# Editing an antibody Fv against a Clostridium DUF3795 domain-containing protein

Target sequence: MGVAFKDVNFNELVNKLAPCCLEDEVCSTCTKEKCLIGYGKECIKGCLKNKVTYVENGYGNIPITDTKLYDKDYVITAIADILKRCKSCQENHYDNCIINVLRNCYEISLFGEGQEYQGSTFMYLNGLKSINEEMADKIFAKYSEK

Starting Fv: VH: QVQLQQSGAELVKPGASVKLSCKASGYVSESEKVYWVKQRPGQGLEWIGEILPETGDTNFNEKFKSKATLTVDKSSSTAYMQLSSLTSEDSAVYYCTRRAAMEYWGQGTLVTVSA VL: DIQMTQSPASLSVSVGETVTITCRASENIGNDLAWYQQKQGKSPQLLVYAANLLEDGVPSRFSGSGSGTQYSLKINSLQSEDFGSYYCQHYSTYSTTFGGGTKLEIK

Backbone model:
Amino acid sequence: MGVAFKDVNFNELVNKLAPCCLEDEVCSTCTKEKCLIGYGKECIKGCLKNKVTYVENGYGNIPITDTKLYDKDYVITAIADILKRCKSCQENHYDNCIINVLRNCYEISLFGEGQEYQGSTFMYLNGLKSINEEMADKIFAKYSEK
Amino acid sequence: QVQLQQSGAELVKPGASVKLSCKASGYVSESEKVYWVKQRPGQGLEWIGEILPETGDTNFNEKFKSKATLTVDKSSSTAYMQLSSLTSEDSAVYYCTRRAAMEYWGQGTLVTVSA
Amino acid sequence: DIQMTQSPASLSVSVGETVTITCRASENIGNDLAWYQQKQGKSPQLLVYAANLLEDGVPSRFSGSGSGTQYSLKINSLQSEDFGSYYCQHYSTYSTTFGGGTKLEIK
């Protein structure tokens, strides 16, 4: 069962995603469809304009070849926010949910690949520690902030 | 990215029917509804109804329930609206749009009902 | 049916002024509100969706606000290209309705 539209805080998703954008000064010829953050923005806009929480082929269309260096602190904050805000997705993650699509975009920007999330923040962070302990610790620190 | 091309202007007699078309180009999702909007000269916008291409399901403004019929040809990405029993009240520009917050608008089709 | 009451019906203002247009819904519509601009002889264009999010390419002098049943479109420092008609729209899963419109004319 998917997450109901009213249960997704799209304003917070946008507020955490927007700072991650590298702006025109770095991306003067960048198309949003080829940019991890730009793709995330387009997915959110589509969800809001259609009142849905699913992105058609959302996981499959992630621009995994984007190698740009994003600001790690903003991306860490965005992942931490996802972990805090949507507890209903912890056990029912699916590839095309907007929450999962965005989390994967952030993970690819930090780690080069998507990460497994099975509904437990503890297990997720333990998995990340095996890949990059510093990054996992920073995400946990942000997750623990009030 | 999506463009909506509507059929040309119609001059018709009272009592007749007319069928307007709206062809989508670019990326087209069958899970996104097509909406139809009426605008009489010098007047505001009025929602007629909507159709979901995936299922053919329709929903109408009560005012237009007996006036308009909505269909879709998925193979050509073309939506249709038929207006029946035309009167001078039906003289208007008719728009097709897509998405619930109507991001994409056709150019409009002028229908003039004249004896 | 949800009714949308838009005001004012018309405004006569000068370039450089700030304008606020309002819509009231007959029941709570949350963030399901959009604003459109229509220039004479043209199709409407989306300005704002989800009550306060600007469509790409819309100048930052436009802003949407409100929630529940009360919504506003604000235009700061009007430009000559901003004159035309403005409409609010609620959009729900089962129906949609436009406000009556606001005609913005040069003074």

The starting Fv sat against a lysine-rich site: helical Lys45, Leu48, Lys49 and Asn50, with Lys51 and Glu56 in loops. Binder residues are labelled VH or VL and numbered sequentially along each chain; unlabelled residues are the target's. All structures and outcomes were computed, and none was confirmed by experiment.

## VH p.Ala101Tyr

VH Ala101, in CDR-H3, packed against Lys49 and formed a backbone-to-backbone hydrogen bond with it. With tyrosine, the binder was expected to bind far less tightly than the incumbent, the best design so far. No reliable pose emerged. Such close backbone contact probably left no room for a ring.

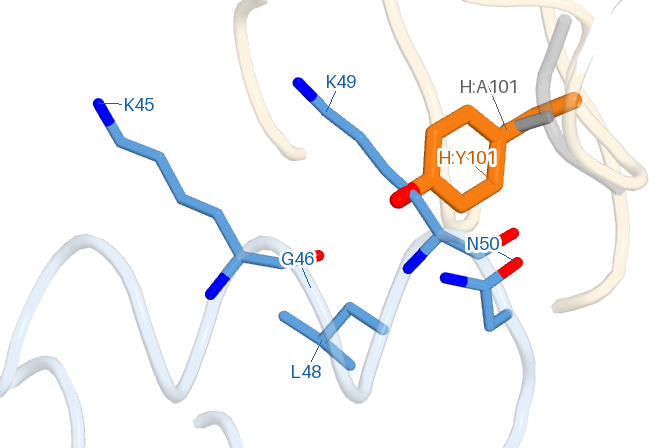
VH p.Ala101Tyr overlaid on the earlier pose near Lys49 and Asn50, with the old side chain gray, the new one orange and target residues blue. Throughout, dashed lines are the polar contacts of just the one model drawn; the discussion ignores those that don't recur across predictions.

## VH p.Glu103Asp

VH Glu103 packed against Lys49 and formed a salt bridge with it. The aspartate variant was predicted to associate about as readily as the incumbent and was not kept. Both contacts survived, suggesting that the flexible lysine could reach either acid.

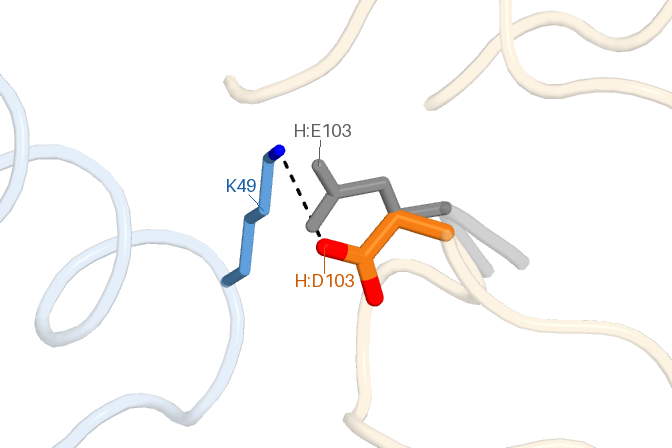
VH p.Glu103Asp beside Lys49.

## VL p.Tyr91Glu

VL Tyr91, in CDR-L3, lay against Lys51. Swapping in glutamate left a far weaker predicted binder, without a dependable pose. Nearby positive charge apparently could not make up for the missing ring.

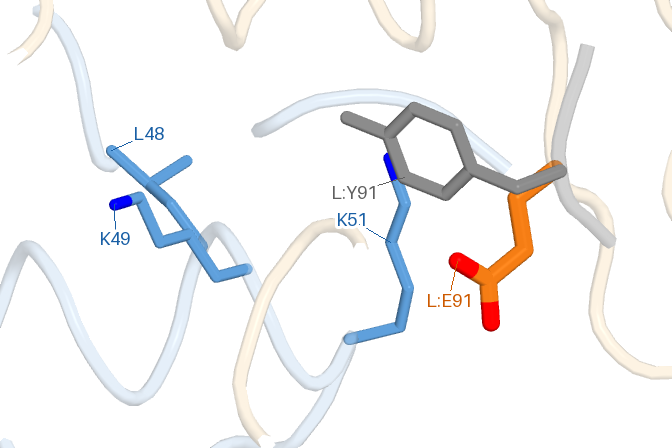
VL p.Tyr91Glu near Leu48, Lys49 and Lys51.

## VH p.Arg99Asn and VL p.Thr93Asp

VH Arg99 packed against Lys49 and Asn50, putting positive charge near the lysine, while VL Thr93 grazed Lys51. Predicted affinity turned out about unchanged, and the incumbent stayed. VH Asn99 touched Asn50 but lost Lys49, and VL Asp93 formed a salt bridge with Lys51. Lost packing may have offset better electrostatics.

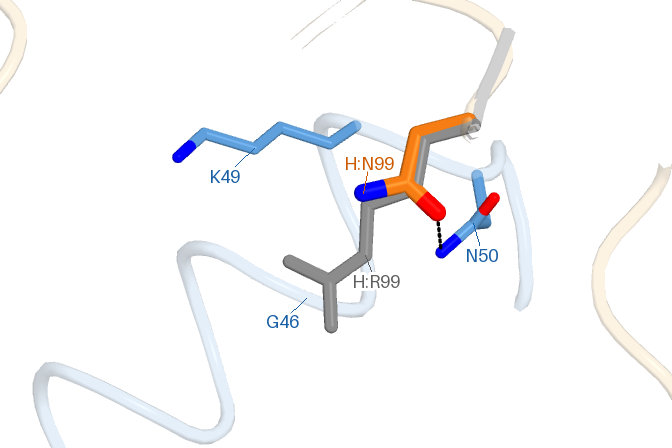
VH p.Arg99Asn near Lys49 and Asn50.

## VL p.Asp32Trp and VL p.Ala50Ser

VL Asp32, in CDR-L1, packed against Lys51 and formed a salt bridge with it; VL Ala50 brushed Leu48. Modelled binding improved, and this design became the incumbent.

VL Trp32 spread across Val3, Phe5, Leu48 and Lys51, while VL Ser50 only skimmed Val3 and Leu48. The VL Ser92 backbone gained a hydrogen bond to Lys51, and VL Tyr91 lost its packing there. Covering a hydrophobic patch plausibly outweighed the lost salt bridge, though neither edit was tested alone.

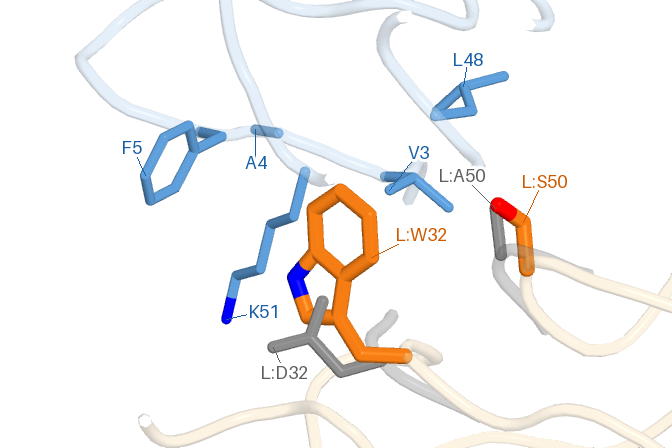
VL p.Asp32Trp and VL p.Ala50Ser near Val3, Phe5, Leu48 and Lys51.

## VH p.Ala100Asn and VH p.Ala101Tyr

Both alanines hydrogen-bonded through their backbones to that of Lys49, with VH Ala100 also resting on Asn50 and VH Ala101 on Lys49. With these edits, the binder was expected to bind far less tightly. No trustworthy pose resulted. The tyrosine had done this alone, so the asparagine's effect remained unknown.

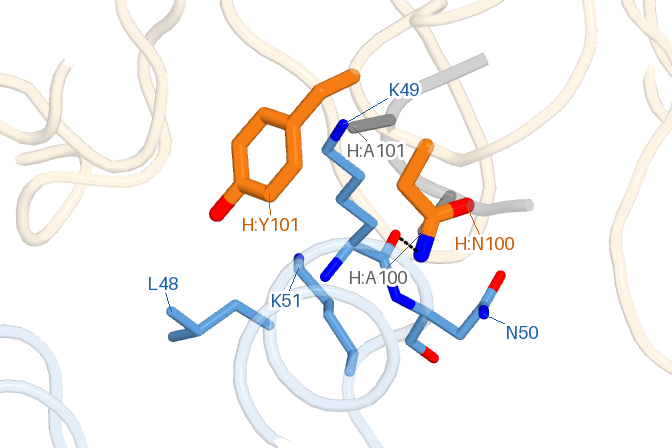
VH p.Ala100Asn and VH p.Ala101Tyr near Lys49 and Asn50.

## VH p.Ser31Arg

VH Ser31, in CDR-H1, hydrogen-bonded to Glu56, packed against Tyr54 and bonded to that tyrosine through its backbone. The arginine variant was predicted to associate about as readily as the incumbent, which stayed. It retained only the Tyr54 packing and made no salt bridge with Glu56, so the hydrogen bonds seemed dispensable.

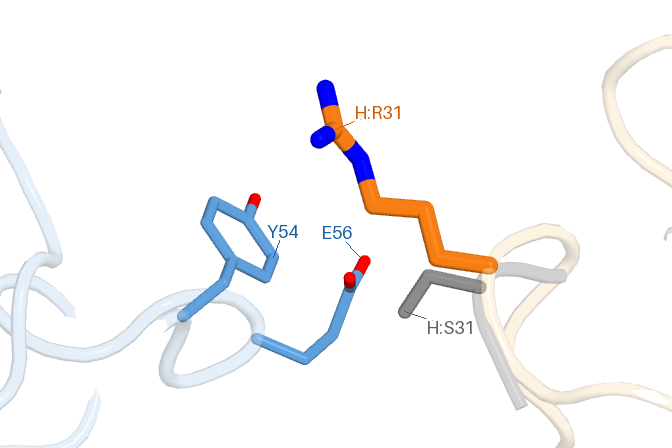
VH p.Ser31Arg beside Tyr54 and Glu56.

## VL p.Tyr91His

VL Tyr91 by now touched Leu48 and Lys51 only lightly. Swapping in histidine left a much weaker predicted binder with no reliable pose. Those faint contacts did not explain the drop; perhaps the tyrosine also supported neighbouring loops.

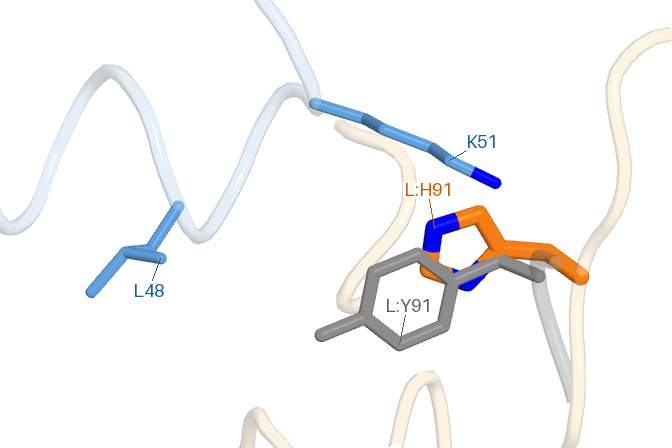
VL p.Tyr91His near Leu48 and Lys51.

## VL p.Ser50Pro

VL Ser50, in CDR-L2, skimmed Val3 and Leu48. Predicted affinity with proline turned out far lower, and the pose was uncertain. Proline restricts the backbone and lacks an amide hydrogen, so it may have distorted a turn that accepted alanine or serine.

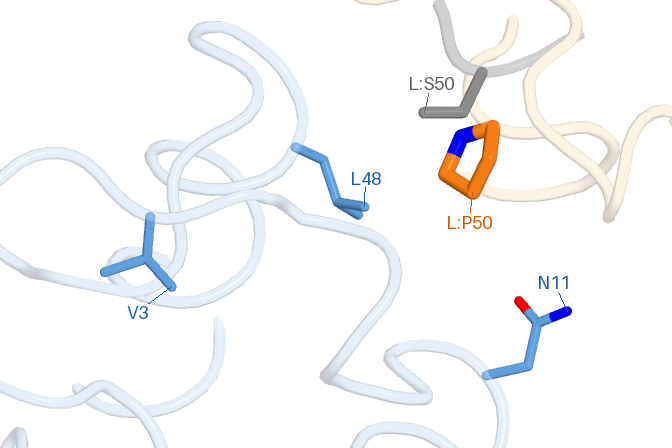
VL p.Ser50Pro near Val3, Asn11 and Leu48.

## VH p.Ser31Gly

VH Ser31 still contacted Tyr54 and Glu56. Modelled binding with glycine roughly held, and the incumbent stayed. Only the backbone hydrogen bond to Tyr54 remained, again suggesting that this side chain contributed little.

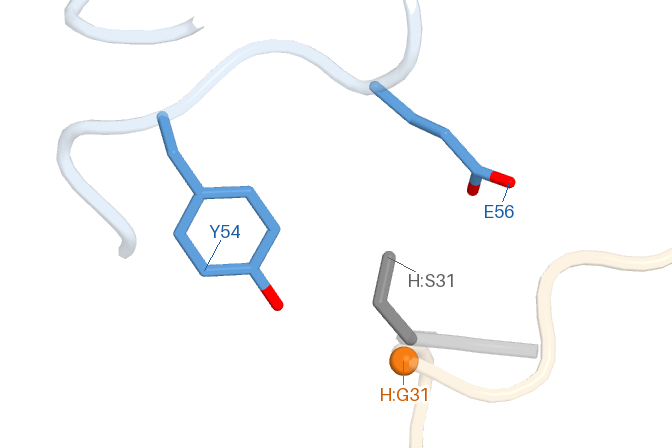
VH p.Ser31Gly beside Tyr54 and Glu56.

## VH p.Ser31Thr and VH p.Ala101Leu

This design altered the serine by Tyr54 and Glu56 together with the alanine against Lys49. The binder was expected to bind far less tightly, and no convincing pose formed. Leucine was the likelier cause, since VH 31 had tolerated very different residues and VH 101 had not tolerated tyrosine.

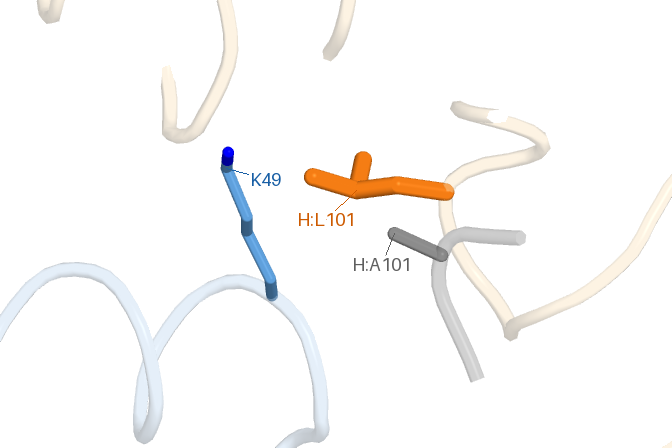
VH p.Ala101Leu beside Lys49.

## VH p.Glu32Leu and VL p.Asn31Ile

VH Glu32 packed against Asn50, and VL Asn31 grazed Val3. The variant was predicted to associate less readily than the incumbent and was dropped. VH Leu32 still met Asn50, VL Ile31 merely brushed Leu48, and VH Ser31 lost its bond to Glu56. The pair seemingly gave up polar character for little new packing.

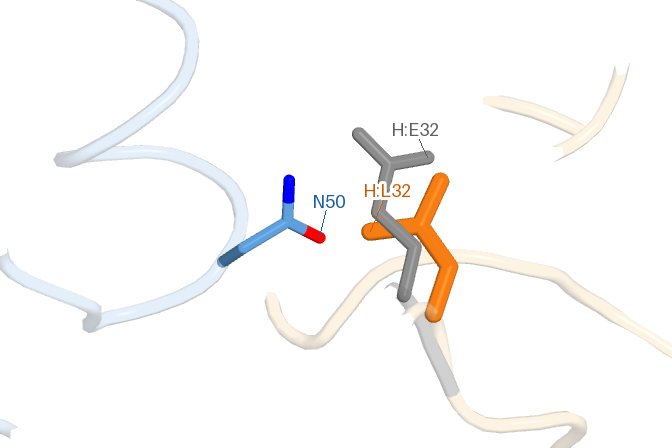
VH p.Glu32Leu beside Asn50.

## VH p.Arg99Ile

VH Arg99 still packed against Lys49 and Asn50 despite sharing the lysine's charge. Swapping in isoleucine left a stronger predicted binder, the new incumbent.

VH Ile99 kept both contacts without the charge. The VH Ala100 backbone gained a hydrogen bond to Asn50, VL Ser50 settled against Leu48, and VL Tyr91 hydrogen-bonded to the Leu48 backbone. Asparagine had also removed the charge but had lost Lys49, so the benefit probably came from relieving repulsion while preserving packing.

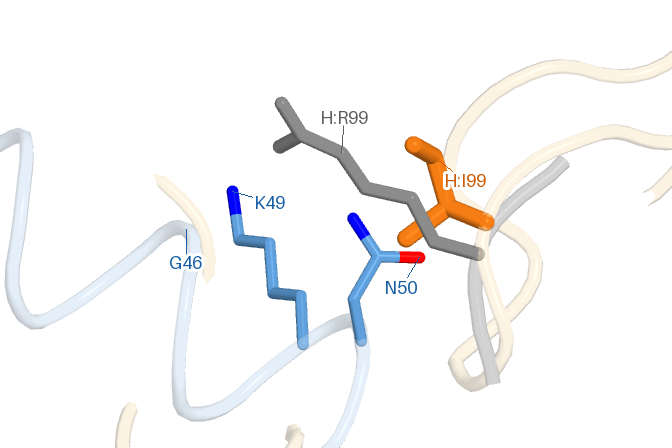
VH p.Arg99Ile near Lys49 and Asn50.

## VL p.Tyr91Thr

VL Tyr91 now bonded to the Leu48 backbone and packed against Lys51. Predicted affinity with threonine turned out far lower, with no credible pose. Like glutamate and histidine, threonine presumably could not match tyrosine's bulk and reach.

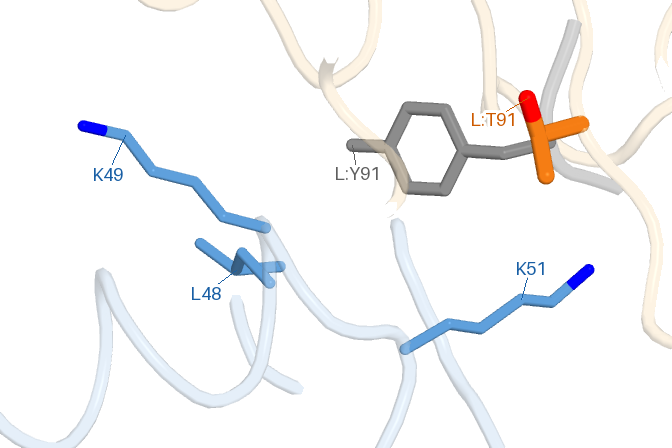
VL p.Tyr91Thr near Leu48, Lys49 and Lys51.

## VH p.Tyr27Trp and VL p.Tyr49Arg

VH Tyr27 hydrogen-bonded to Glu56, and framework residue VL Tyr49 lay across Lys45, Leu48 and Lys49. Modelled binding worsened sharply, leaving the pose unresolved. Arginine among lysines could well have been repelled, but the tryptophan may have contributed too.

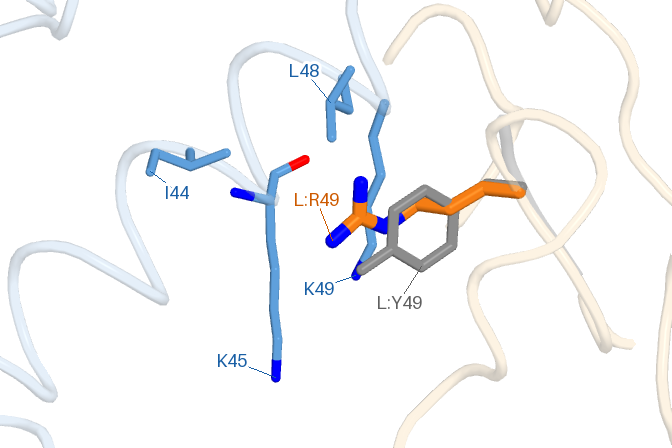
VL p.Tyr49Arg overlaid on the earlier pose near Lys45, Leu48 and Lys49.

## VL p.Ser92Asp

VL Ser92, in CDR-L3, hydrogen-bonded to Lys51 through its backbone. With aspartate, the binder was expected to bind more tightly, and this design became the incumbent.

A salt bridge to Lys51 replaced the hydrogen bond. VL Tyr91 gained packing on Lys49, while VL Tyr49 lost it on Lys45. The acid likely restored the charge partner Lys51 had lost with VL Asp32, while leaving the tryptophan in place.

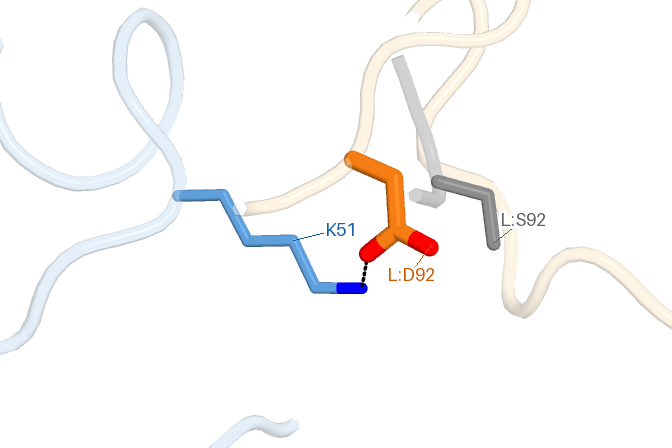
VL p.Ser92Asp beside Lys51.

## VH p.Glu103Tyr and VL p.Tyr49Glu

VH Glu103 packed against Lys49 and formed a salt bridge with it; VL Tyr49 covered Leu48 and Lys49. The variant was predicted to associate far less readily than the incumbent and had no reliable pose. The acid and the ring were apparently not interchangeable, although either edit could have been responsible.

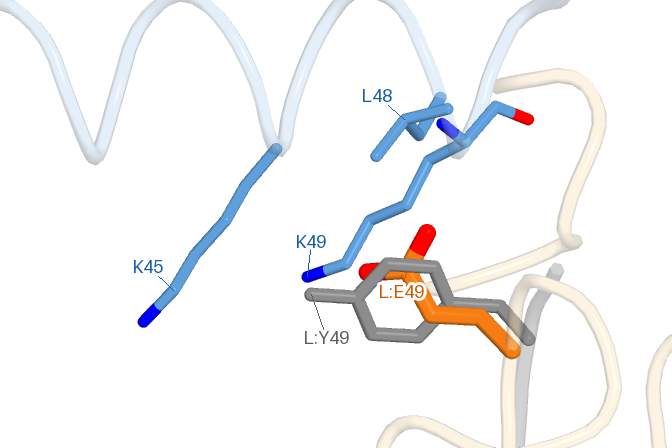
VL p.Tyr49Glu overlaid on the earlier pose near Lys45, Leu48 and Lys49.

## The resulting Fv

The best design carried VH p.Arg99Ile, VL p.Asp32Trp, VL p.Ala50Ser and VL p.Ser92Asp. It was predicted to bind far better than the start, with a confidently modelled interface.

Final Fv: VH: QVQLQQSGAELVKPGASVKLSCKASGYVSESEKVYWVKQRPGQGLEWIGEILPETGDTNFNEKFKSKATLTVDKSSSTAYMQLSSLTSEDSAVYYCTRIAAMEYWGQGTLVTVSA VL: DIQMTQSPASLSVSVGETVTITCRASENIGNWLAWYQQKQGKSPQLLVYSANLLEDGVPSRFSGSGSGTQYSLKINSLQSEDFGSYYCQHYDTYSTTFGGGTKLEIK

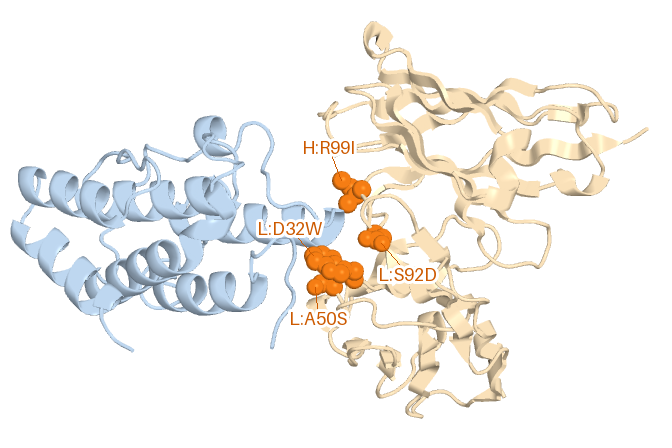
The whole final complex, with the target pale blue, the binder pale orange and side chains that differ from the start as orange spheres.

## What this target wants

The predictions favored surrounding Lys49 with a small alanine at VH 101, an uncharged, hydrophobic residue at VH 99 and an acid of either length at VH 103. VL Glu55 and VL Asp56 paired with Lys49 and Lys45 but were never varied, and Lys51 was well served by aspartate at VL 92.

They also favored tryptophan at VL 32, introduced alongside VL Ser50 and ultimately covering Val3, Phe5, Phe10, Leu48 and Lys51. Tyrosine was preferred at VL 91 and probably at VL 49, where only paired edits were tried. VH 31 appeared permissive.

The predictions argued against bulk at VH 101, proline at VL 50, positive charge beside Lys49, and trading interface tyrosines for acids simply because lysines lay nearby.